User: A tryptophan lies on a strand of this target, with a tyrosine, a leucine and a cysteine nearby, and an aspartate two positions before it. What would a binder need there? The target is the SH3 domain-containing protein from Sordariales, and the binder is a nanobody.
Target: MKLTSTLTLALPLLTFATPLTLNTRDAGTAKTCSINSQAVVNCRAGPSRDYSIVRIAQPQQQLSIQCMLDGEPIDGEKAWGYIPSWDCWLSIRWTDLGCKRALPTCS
Starting nanobody: DVQLVESGGGLVQAGGSLRVSCAASGRTRSIPEMGWFRQAPGKEREFVAAIKIFLGITYYADSVKGRFTISRDSAKNTVYLQMNSLKPEDTAVYYCAAARRNNSSGYYSESDFDYWGQGTQVTVSS

Folding the sequences together gives this model.
């Protein structure tokens, strides 16, 4: 029965996390872009492969991308797009051709 | 593999201002989010503020909102906490924290952060 051990309770409790008040939230106008890749594409916590993977996009998946920043080049493409609903960054290298032209730089 | 060093703490009179800084070094390119916590004697460590490094989005505990401002430098390796209108209840050790993952939950706890500094003392006298 100890499993549980830690929890709980008590513990750790835990998680008396402090409530947040969002100072600013830019919900911006995002563009729907398609994933143009034969394999799955990682969406990461930052705009390079050094950042942990948050979500995985499937080939041909449509994603709402808000803006882009330069990061690690992937096949010569430095731009990474931010996906607000996933809170992660995905290389523009793997999006449809029109995606980059429609996206602003993140401010 | 990430080191955080706080500075700028000290003694200040109530109503005054103080700015604390946190310099990050090591594998900082894996850190999308940083923040500040504080711990007063005999109390649990509590969240103060956080900032998402790339978009600059900021979050504050209700007890400091409107008085404290978190920001970052242009190189994104240093974060600051500007503390204005200080009160005696702001007296605490202030800890810098860094996370390898973004927080999307709408609130912060200690378990959301992976790296911690040693803390800097802030004392507000009446």
């Amino acid at each position: 029965m100890k499993l549980t051990s830690t929890l709980t309770l008590a513990l750790p409790l835990l998680t008396f996390a402090t409530p947040l008040t969002l100072n600013t939230r830019d919900a911006g106008t995002a563009k729907t872009c398609s994933i143009n890749s034969q394999a799955v594409v990682n969406c990461r916590a930052g705009p390079s492969r050094d950042y942990s993977i948050v979500r995985i996009a499937q080939p041909q998946q449509q994603l709402s991308i808000q803006c882009m920043l330069d990061g690690e080049p992937i096949d010569g493409e430095k731009a990474w797009g931010y996906i607000p609903s996933w809170d992660c960054w995905l290389s523009i290298r793997w999006t449809d051709l029109g995606c980059k032209r429609a996206l602003p730089t993140c401010s | 593999d990430v080191q955080l060093v706080e500075s700028g703490g000290g003694l200040v009179q109530a109503g005054g201002s103080l700015r604390v800084s946190c310099a990050a070094s090591g594998r900082t390119r894996s850190i999308p989010e940083m923040g500040w916590f504080r711990q007063a004697p005999g109390k649990e460590r509590e969240f103060v503020a956080a900032i998402k490094i790339f978009l600059g989005i900021t979050y504050y505990a209700d007890s400091v909102k409107g008085r404290f401002t978190i920001s970052r430098d242009s190189a994104k390796n240093t974060v600051y906490l500007q503390m204005n209108s200080l009160k005696p209840e702001d007296t605490a050790v202030y800890y810098c924290a860094a996370a390898r993952r973004n927080n999307s939950s709408g609130y912060y706890s200690e378990s959301d952060f992976d790296y911690w500094g040693q803390g800097t003392q802030v004392t507000v006298s009446s």

Expert: The tryptophan is Trp89 and the aspartate is Asp87, numbering each chain sequentially as shown rather than by an antibody scheme. In the starting model, the binder's CDR2 covers the greasy part: Phe54 packs against Gly46, Pro47, Tyr51, Leu69 and Trp89, while Leu55 lies against Tyr82, Trp89 and Cys106. Binder Lys52 forms a salt bridge with Asp87. CDR1 and CDR3 reach the surrounding loops. The structures are computed models, and so are the verdicts on binding, which come from how good each modelled interface looks; whether any of these designs binds in reality is unknown.

User: Start with CDR3, where binder Ser104 hydrogen-bonds to Asp87 and Tyr107 touches Ala17. What does Ser104Arg + Tyr107Phe do?

Expert: The design is predicted to strengthen binding, so both mutations enter the reference. Arg104 hydrogen-bonds to the backbone of Ser85 and packs against Trp86 and Asp87, while Phe107 loses the contact with Ala17. Arginine's length and positive charge probably suit this acidic edge, but the pose also shifts and the two mutations are not separated.

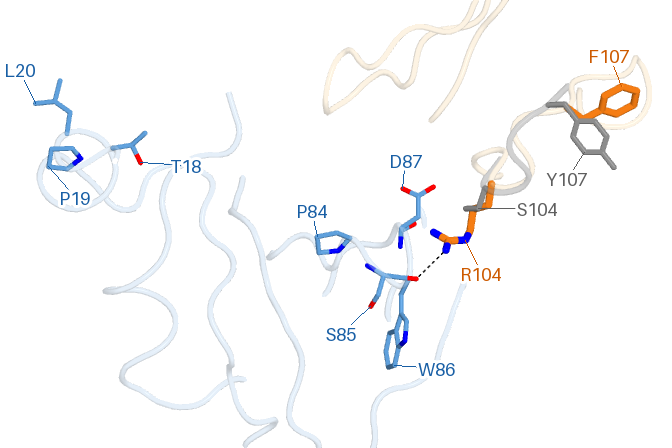
Ser104Arg + Tyr107Phe near target residues Ser85, Trp86 and Asp87, with old side chains gray, new ones orange and the target blue. The close-ups each come from a single predicted structure, whose polar contacts are dashed; some don't hold up in repeat predictions, and the text doesn't count them.

User: Next, Ser30Val + Leu55Trp. Ser30 only grazes Asp50 and Tyr51, but Leu55 sits in the greasy patch. Does a larger ring help?

Expert: This design is much less likely to bind, by the model, and the reference stands. No reliable placement emerges for either new side chain. Leu55 already fills the space beside Tyr82, Trp89 and Cys106, so tryptophan may simply be too large, though Ser30Val changes too.

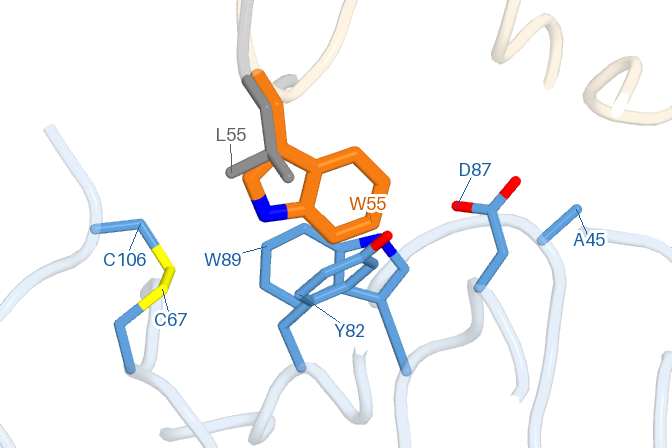
Leu55Trp laid onto the reference pose, beside target residues Tyr82, Trp89 and Cys106.

User: What about Ile31Leu + Lys52Ile + Arg101His? Ile31 lightly touches Tyr51, Lys52 pairs with Asp87, and Arg101 packs on Ser52 and hydrogen-bonds to the backbone of Ile53.

Expert: Predicted affinity decreases sharply, and none of the three is kept. The model no longer offers a trustworthy interface. A likely contributor is Lys52Ile, since an uncharged isoleucine cannot form the salt bridge with Asp87; the shares of the other two remain unknown.

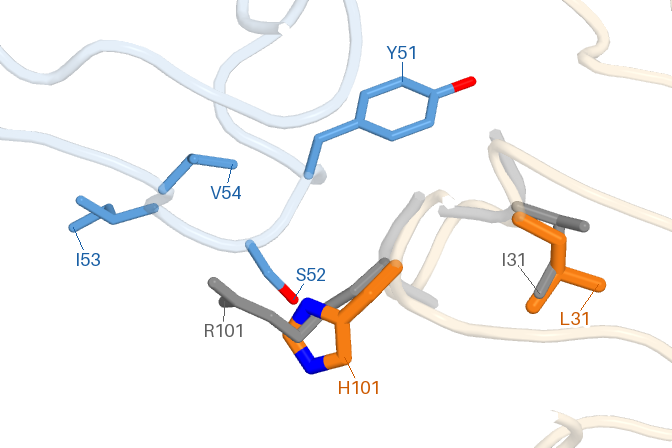
Ile31Leu and Arg101His near target residues Tyr51, Ser52 and Ile53.

User: Consider Arg29Pro + Pro32Glu + Phe54Trp. In the reference, Arg29 makes a backbone hydrogen bond to Tyr51, Pro32 packs on Ala45 and Tyr51, and Phe54 covers the greasy patch.

Expert: Predicted binding is greatly reduced, so the reference is unchanged. The old contacts cannot be traced in any dependable pose. Pro32Glu places a negative charge where a nonpolar side chain had packed, a plausible penalty, but the trio cannot be untangled.

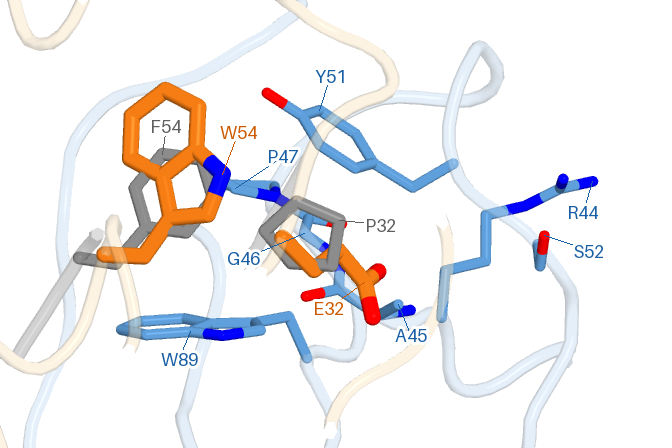
Pro32Glu and Phe54Trp laid onto the reference pose, near target residues Ala45, Pro47, Tyr51 and Trp89.

User: Now Arg29Asn + Ser30Phe + Pro32Ala + Lys52Leu, which rewrites much of CDR1 and also replaces the partner of Asp87.

Expert: The design is predicted to weaken binding severely, and all four mutations are dropped. The model gives no credible position for the new side chains. Leucine at 52 lacks the charge that lysine offers Asp87, which probably hurts; the CDR1 mutations cannot be judged from this mixture.

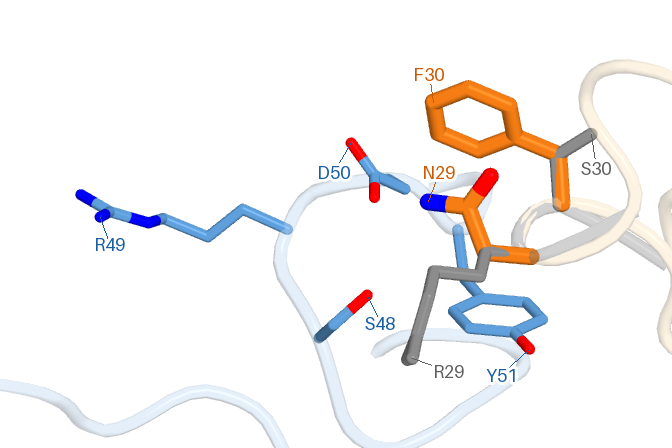
Arg29Asn and Ser30Phe laid onto the reference pose, near target residues Asp50 and Tyr51.

User: Back to the greasy patch: Phe54Pro + Leu55Val. Both replacements are still nonpolar. Is that enough?

Expert: By the model, it is far less likely to bind, and Phe54 and Leu55 stay. The contacts from Gly46 across to Cys106 are not recovered with any confidence. Both new side chains are smaller than the old ones, so they probably cover less of the patch.

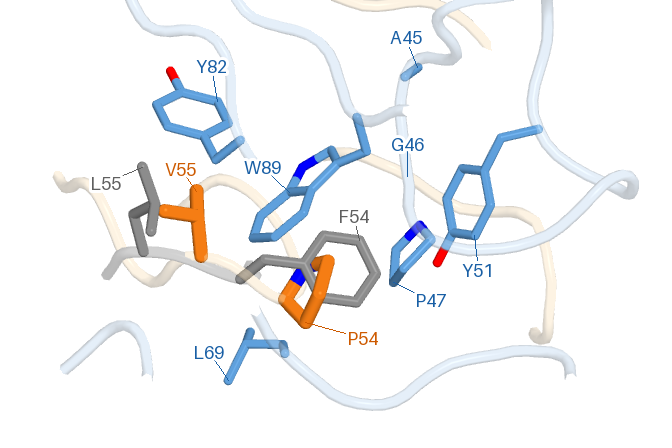
Phe54Pro + Leu55Val near target residues Pro47, Tyr51, Leu69, Tyr82 and Trp89.

User: Then Pro32Tyr + Phe54Val, with a larger side chain facing Ala45 and Tyr51 and a smaller one facing Trp89?

Expert: Predicted affinity falls steeply, and the reference holds. Neither residue can be placed with assurance. Valine lacks the aromatic ring and the bulk that Phe54 brings to Tyr51 and Trp89, a likely handicap, although Pro32Tyr may share the blame.

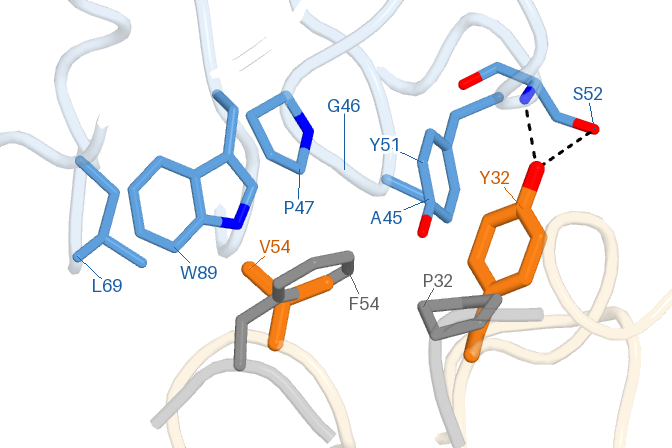
Pro32Tyr + Phe54Val near target residues Ala45, Pro47, Tyr51, Leu69 and Trp89.

User: Try Thr28Asn + Phe54Trp + Asn102His. Thr28 brushes Tyr51, and Asn102 lies lightly against Ala45 and Asp87.

Expert: Predicted binding is essentially unchanged, so the reference is retained. Trp54 keeps every packing contact of Phe54, as expected of another large aromatic. His102 packs on Tyr82 and Asp87 and hydrogen-bonds to Asp87, but after a shift in pose Pro32 loses Ala45 and Tyr51. These gains and losses may roughly cancel.

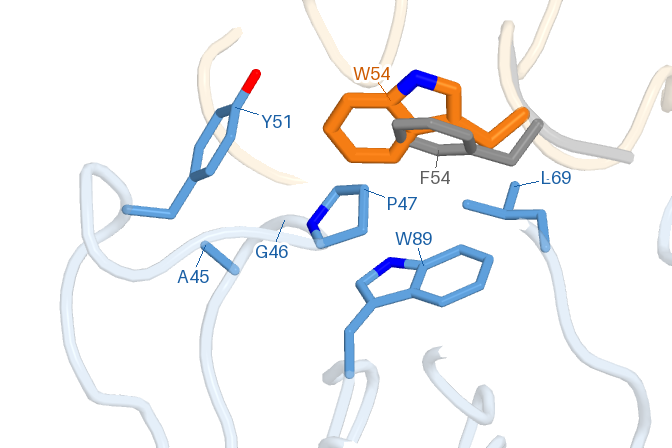
Phe54Trp with the old binder laid onto the new pose, near target residues Gly46, Pro47, Tyr51, Leu69 and Trp89.

User: What of Arg29Tyr + Lys52Asn + Arg101Trp + Asn102His?

Expert: The design is predicted to bind much more weakly, and none of it is adopted. There is no settled interface to read. Asparagine at 52 is polar but uncharged, so it cannot replace lysine's salt bridge with Asp87; that may matter, though three other positions change as well.

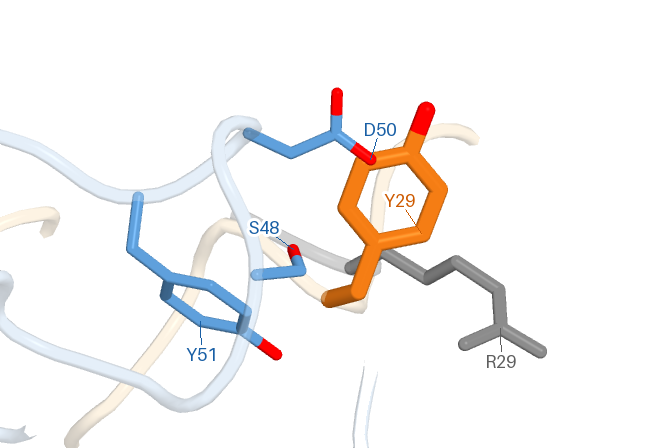
Arg29Tyr laid onto the reference pose, near target residues Asp50 and Tyr51.

User: Ser30Ala + Ile31Leu + Arg104Asp reverses the charge at 104, where arginine meets Ser85, Trp86 and Asp87. How does it fare?

Expert: Badly: predicted binding is strongly reduced, and Arg104 remains. The model finds no convincing pose. An aspartate near the target's Asp87 would set two negative charges close together, a probable source of repulsion, but the two CDR1 mutations prevent a clean test.

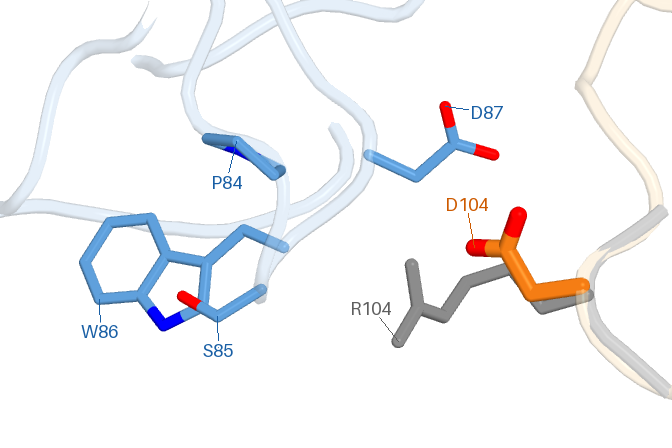
Arg104Asp laid onto the reference pose, near target residues Ser85, Trp86 and Asp87.

User: And Leu55Arg + Asn102Ser, which puts a charge into the greasy patch?

Expert: It is less likely to bind, by the model, and the reference is kept. Yet Arg55 still packs on Tyr82, Trp89 and Cys106, and adds a salt bridge with Asp26 and a hydrogen bond to Gln66. Ser102 touches Asp87 only lightly, and Arg104 no longer packs on Asp87. The contact list does not explain the drop; the cost of placing a charge among nonpolar groups is one possibility.

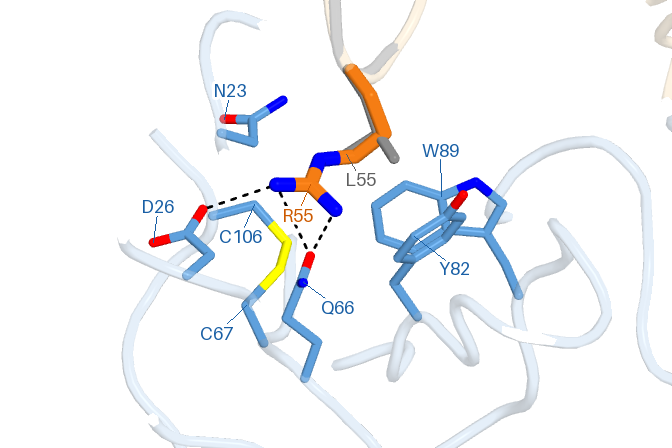
Leu55Arg with the old binder laid onto the new pose, near target residues Asp26, Gln66, Tyr82, Trp89 and Cys106.

User: Next is Ser30Leu + Phe54Trp + Asn102Thr + Arg104Glu.

Expert: Predicted affinity decreases by a wide margin, so nothing carries over. The new side chains have no dependable placement. Phe54Trp alone is a poor suspect, since it keeps its contacts in an earlier design of unchanged predicted strength. Glutamate at 104, another negative charge near Asp87, is a likelier problem.

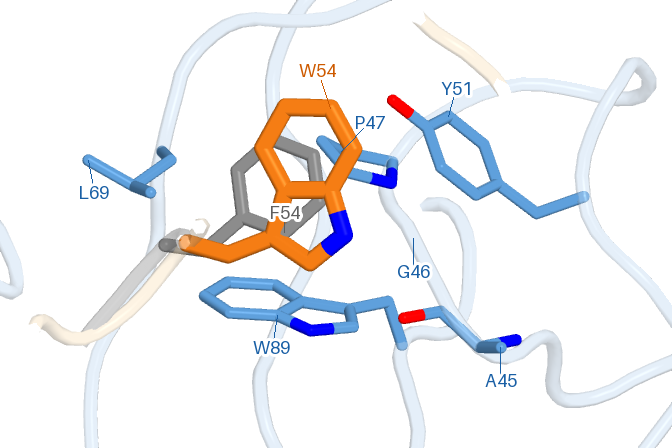
Phe54Trp laid onto the reference pose, near target residues Pro47, Tyr51, Leu69 and Trp89.

User: Does Pro32Tyr + Arg100His + Arg101Met do better? Arg100 makes a backbone hydrogen bond to Ser52.

Expert: No, the model expects far weaker binding, and the reference survives. It gives no firm account of the new contacts. Methionine cannot supply the side-chain hydrogen bond that Arg101 makes to the backbone of Ile53, which may contribute, but the mutations are not tested singly.

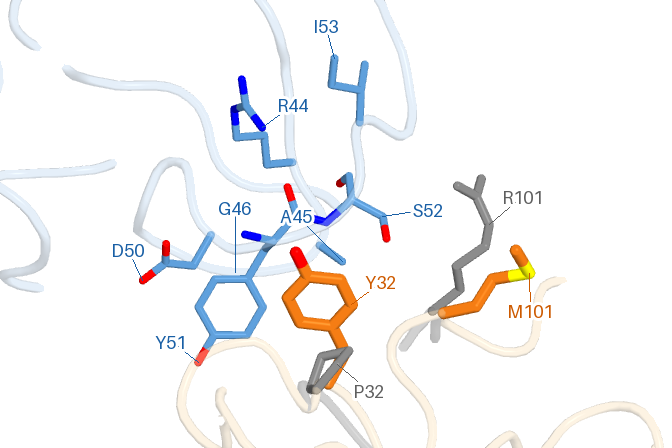
Pro32Tyr and Arg101Met laid onto the reference pose, near target residues Ala45, Tyr51, Ser52 and Ile53.

User: How about Ser30Met + Pro32Leu + Arg100Val + Arg101Val?

Expert: This design is predicted to weaken binding heavily, and all four are set aside. Again the interface cannot be modelled with confidence. Val101 also lacks a side chain able to hydrogen-bond to Ile53, a possible factor; the result does not show whether the mutations at 30, 32 or 100 are harmful by themselves.

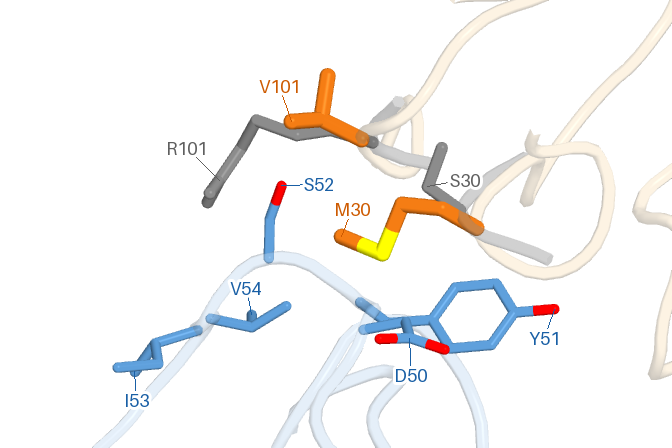
Ser30Met and Arg101Val laid onto the reference pose, near target residues Asp50, Tyr51, Ser52 and Ile53.

User: Now Ser30Ile + Asn102Gly + Asn103Gly + Ser105Phe. Asn103 only grazes Asp87, and Ser105 has no steady contact.

Expert: Predicted binding is greatly improved, and all four mutations join the reference. Ile30 packs on Asp50, Gly103 makes a backbone hydrogen bond to Asp87, and Phe105 packs on Trp86 and Asp87. Lys52 also packs on Asp87. In the shifted pose, Arg101 and Arg104 lose their hydrogen bonds to the backbones of Ile53 and Ser85. An aromatic ring beside Trp86 plausibly helps, but the credit belongs to the group.

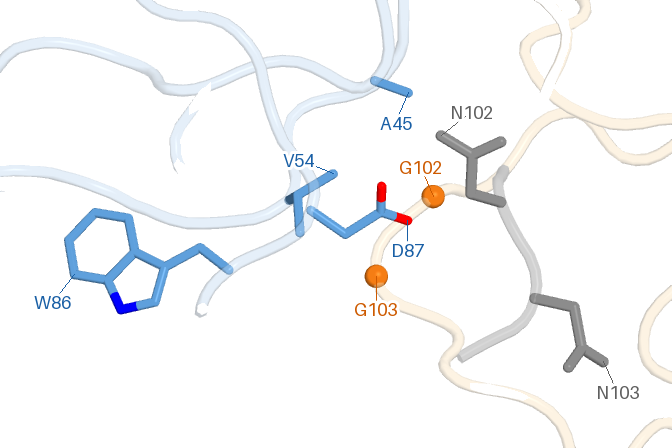
Asn102Gly and Asn103Gly near target residues Ala45, Val54, Trp86 and Asp87.

User: On that new reference, what does Arg29Asn + Glu33Leu + Arg100Val do?

Expert: The design is more likely to bind, by the model, and its three mutations are carried forward. Asn29 keeps the backbone hydrogen bond to Tyr51 and adds one to Asp50, which a small polar side chain can plausibly support. Val100 keeps its backbone bond to Ser52, and position 33 has no steady contact before or after. Which mutation matters most is unresolved.

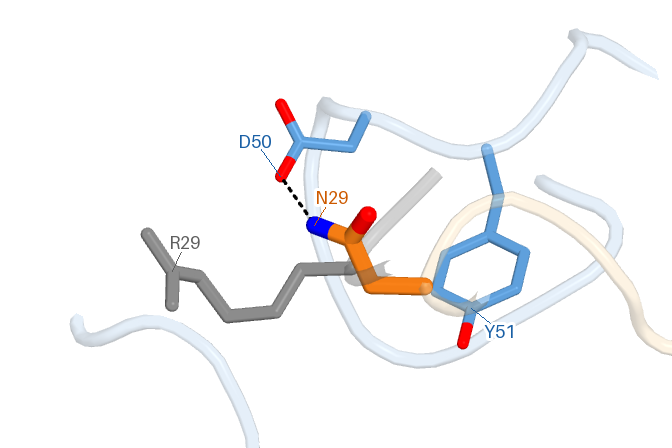
Arg29Asn near target residues Asp50 and Tyr51.

User: Which design is the overall best, and how does it compare with the start?

Expert: It is this latest one, with a confidently modelled interface and much stronger predicted binding than the starting nanobody.
Final nanobody: DVQLVESGGGLVQAGGSLRVSCAASGRTNIIPLMGWFRQAPGKEREFVAAIKIFLGITYYADSVKGRFTISRDSAKNTVYLQMNSLKPEDTAVYYCAAAVRGGRFGFYSESDFDYWGQGTQVTVSS

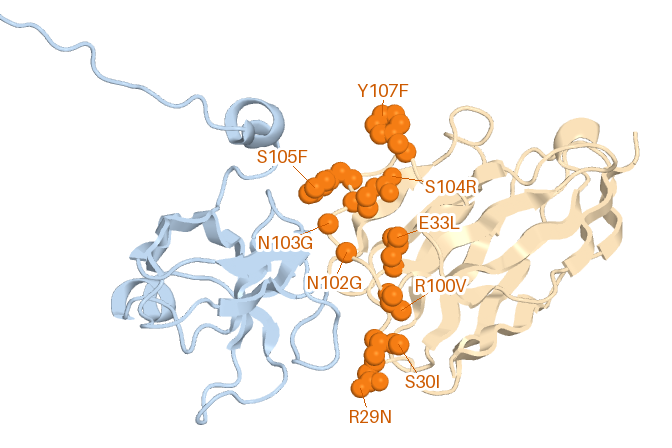
The whole final complex, with the target pale blue, the binder pale orange and the side chains that differ from the start shown as orange spheres.

User: So what does this target want from a binder?

Expert: The predictions favor a large aromatic at binder position 54, against Pro47, Tyr51, Leu69 and Trp89: phenylalanine serves, and tryptophan can keep the same contacts. They favor leucine at 55, beside Tyr82, Trp89 and Cys106; tryptophan, valine and arginine all appear in weaker designs, though never alone. Keep lysine at 52 for Asp87, since every design that replaces it does far worse, always with other mutations present.

Around that core, proline at 32 suits Ala45 and Tyr51, and none of its tested replacements appears in an improved design. Asparagine at 29 and isoleucine at 30 fit beside Asp50 in the best design, although asparagine at 29 also occurs in a failed combination. In CDR3, the favored set is glycine at 102 and 103 with phenylalanine at 105, facing Asp87 and Trp86. Valine at 100 is acceptable there because its contact with Ser52 comes from the backbone, yet it too fails in other company.

Avoid acidic side chains at 104, near Asp87. Arginine there accompanies the first gain, but it later loses some contacts, so its final contribution is uncertain. Above all, judge mutations in context: the same one can sit in a weak design and in the best one.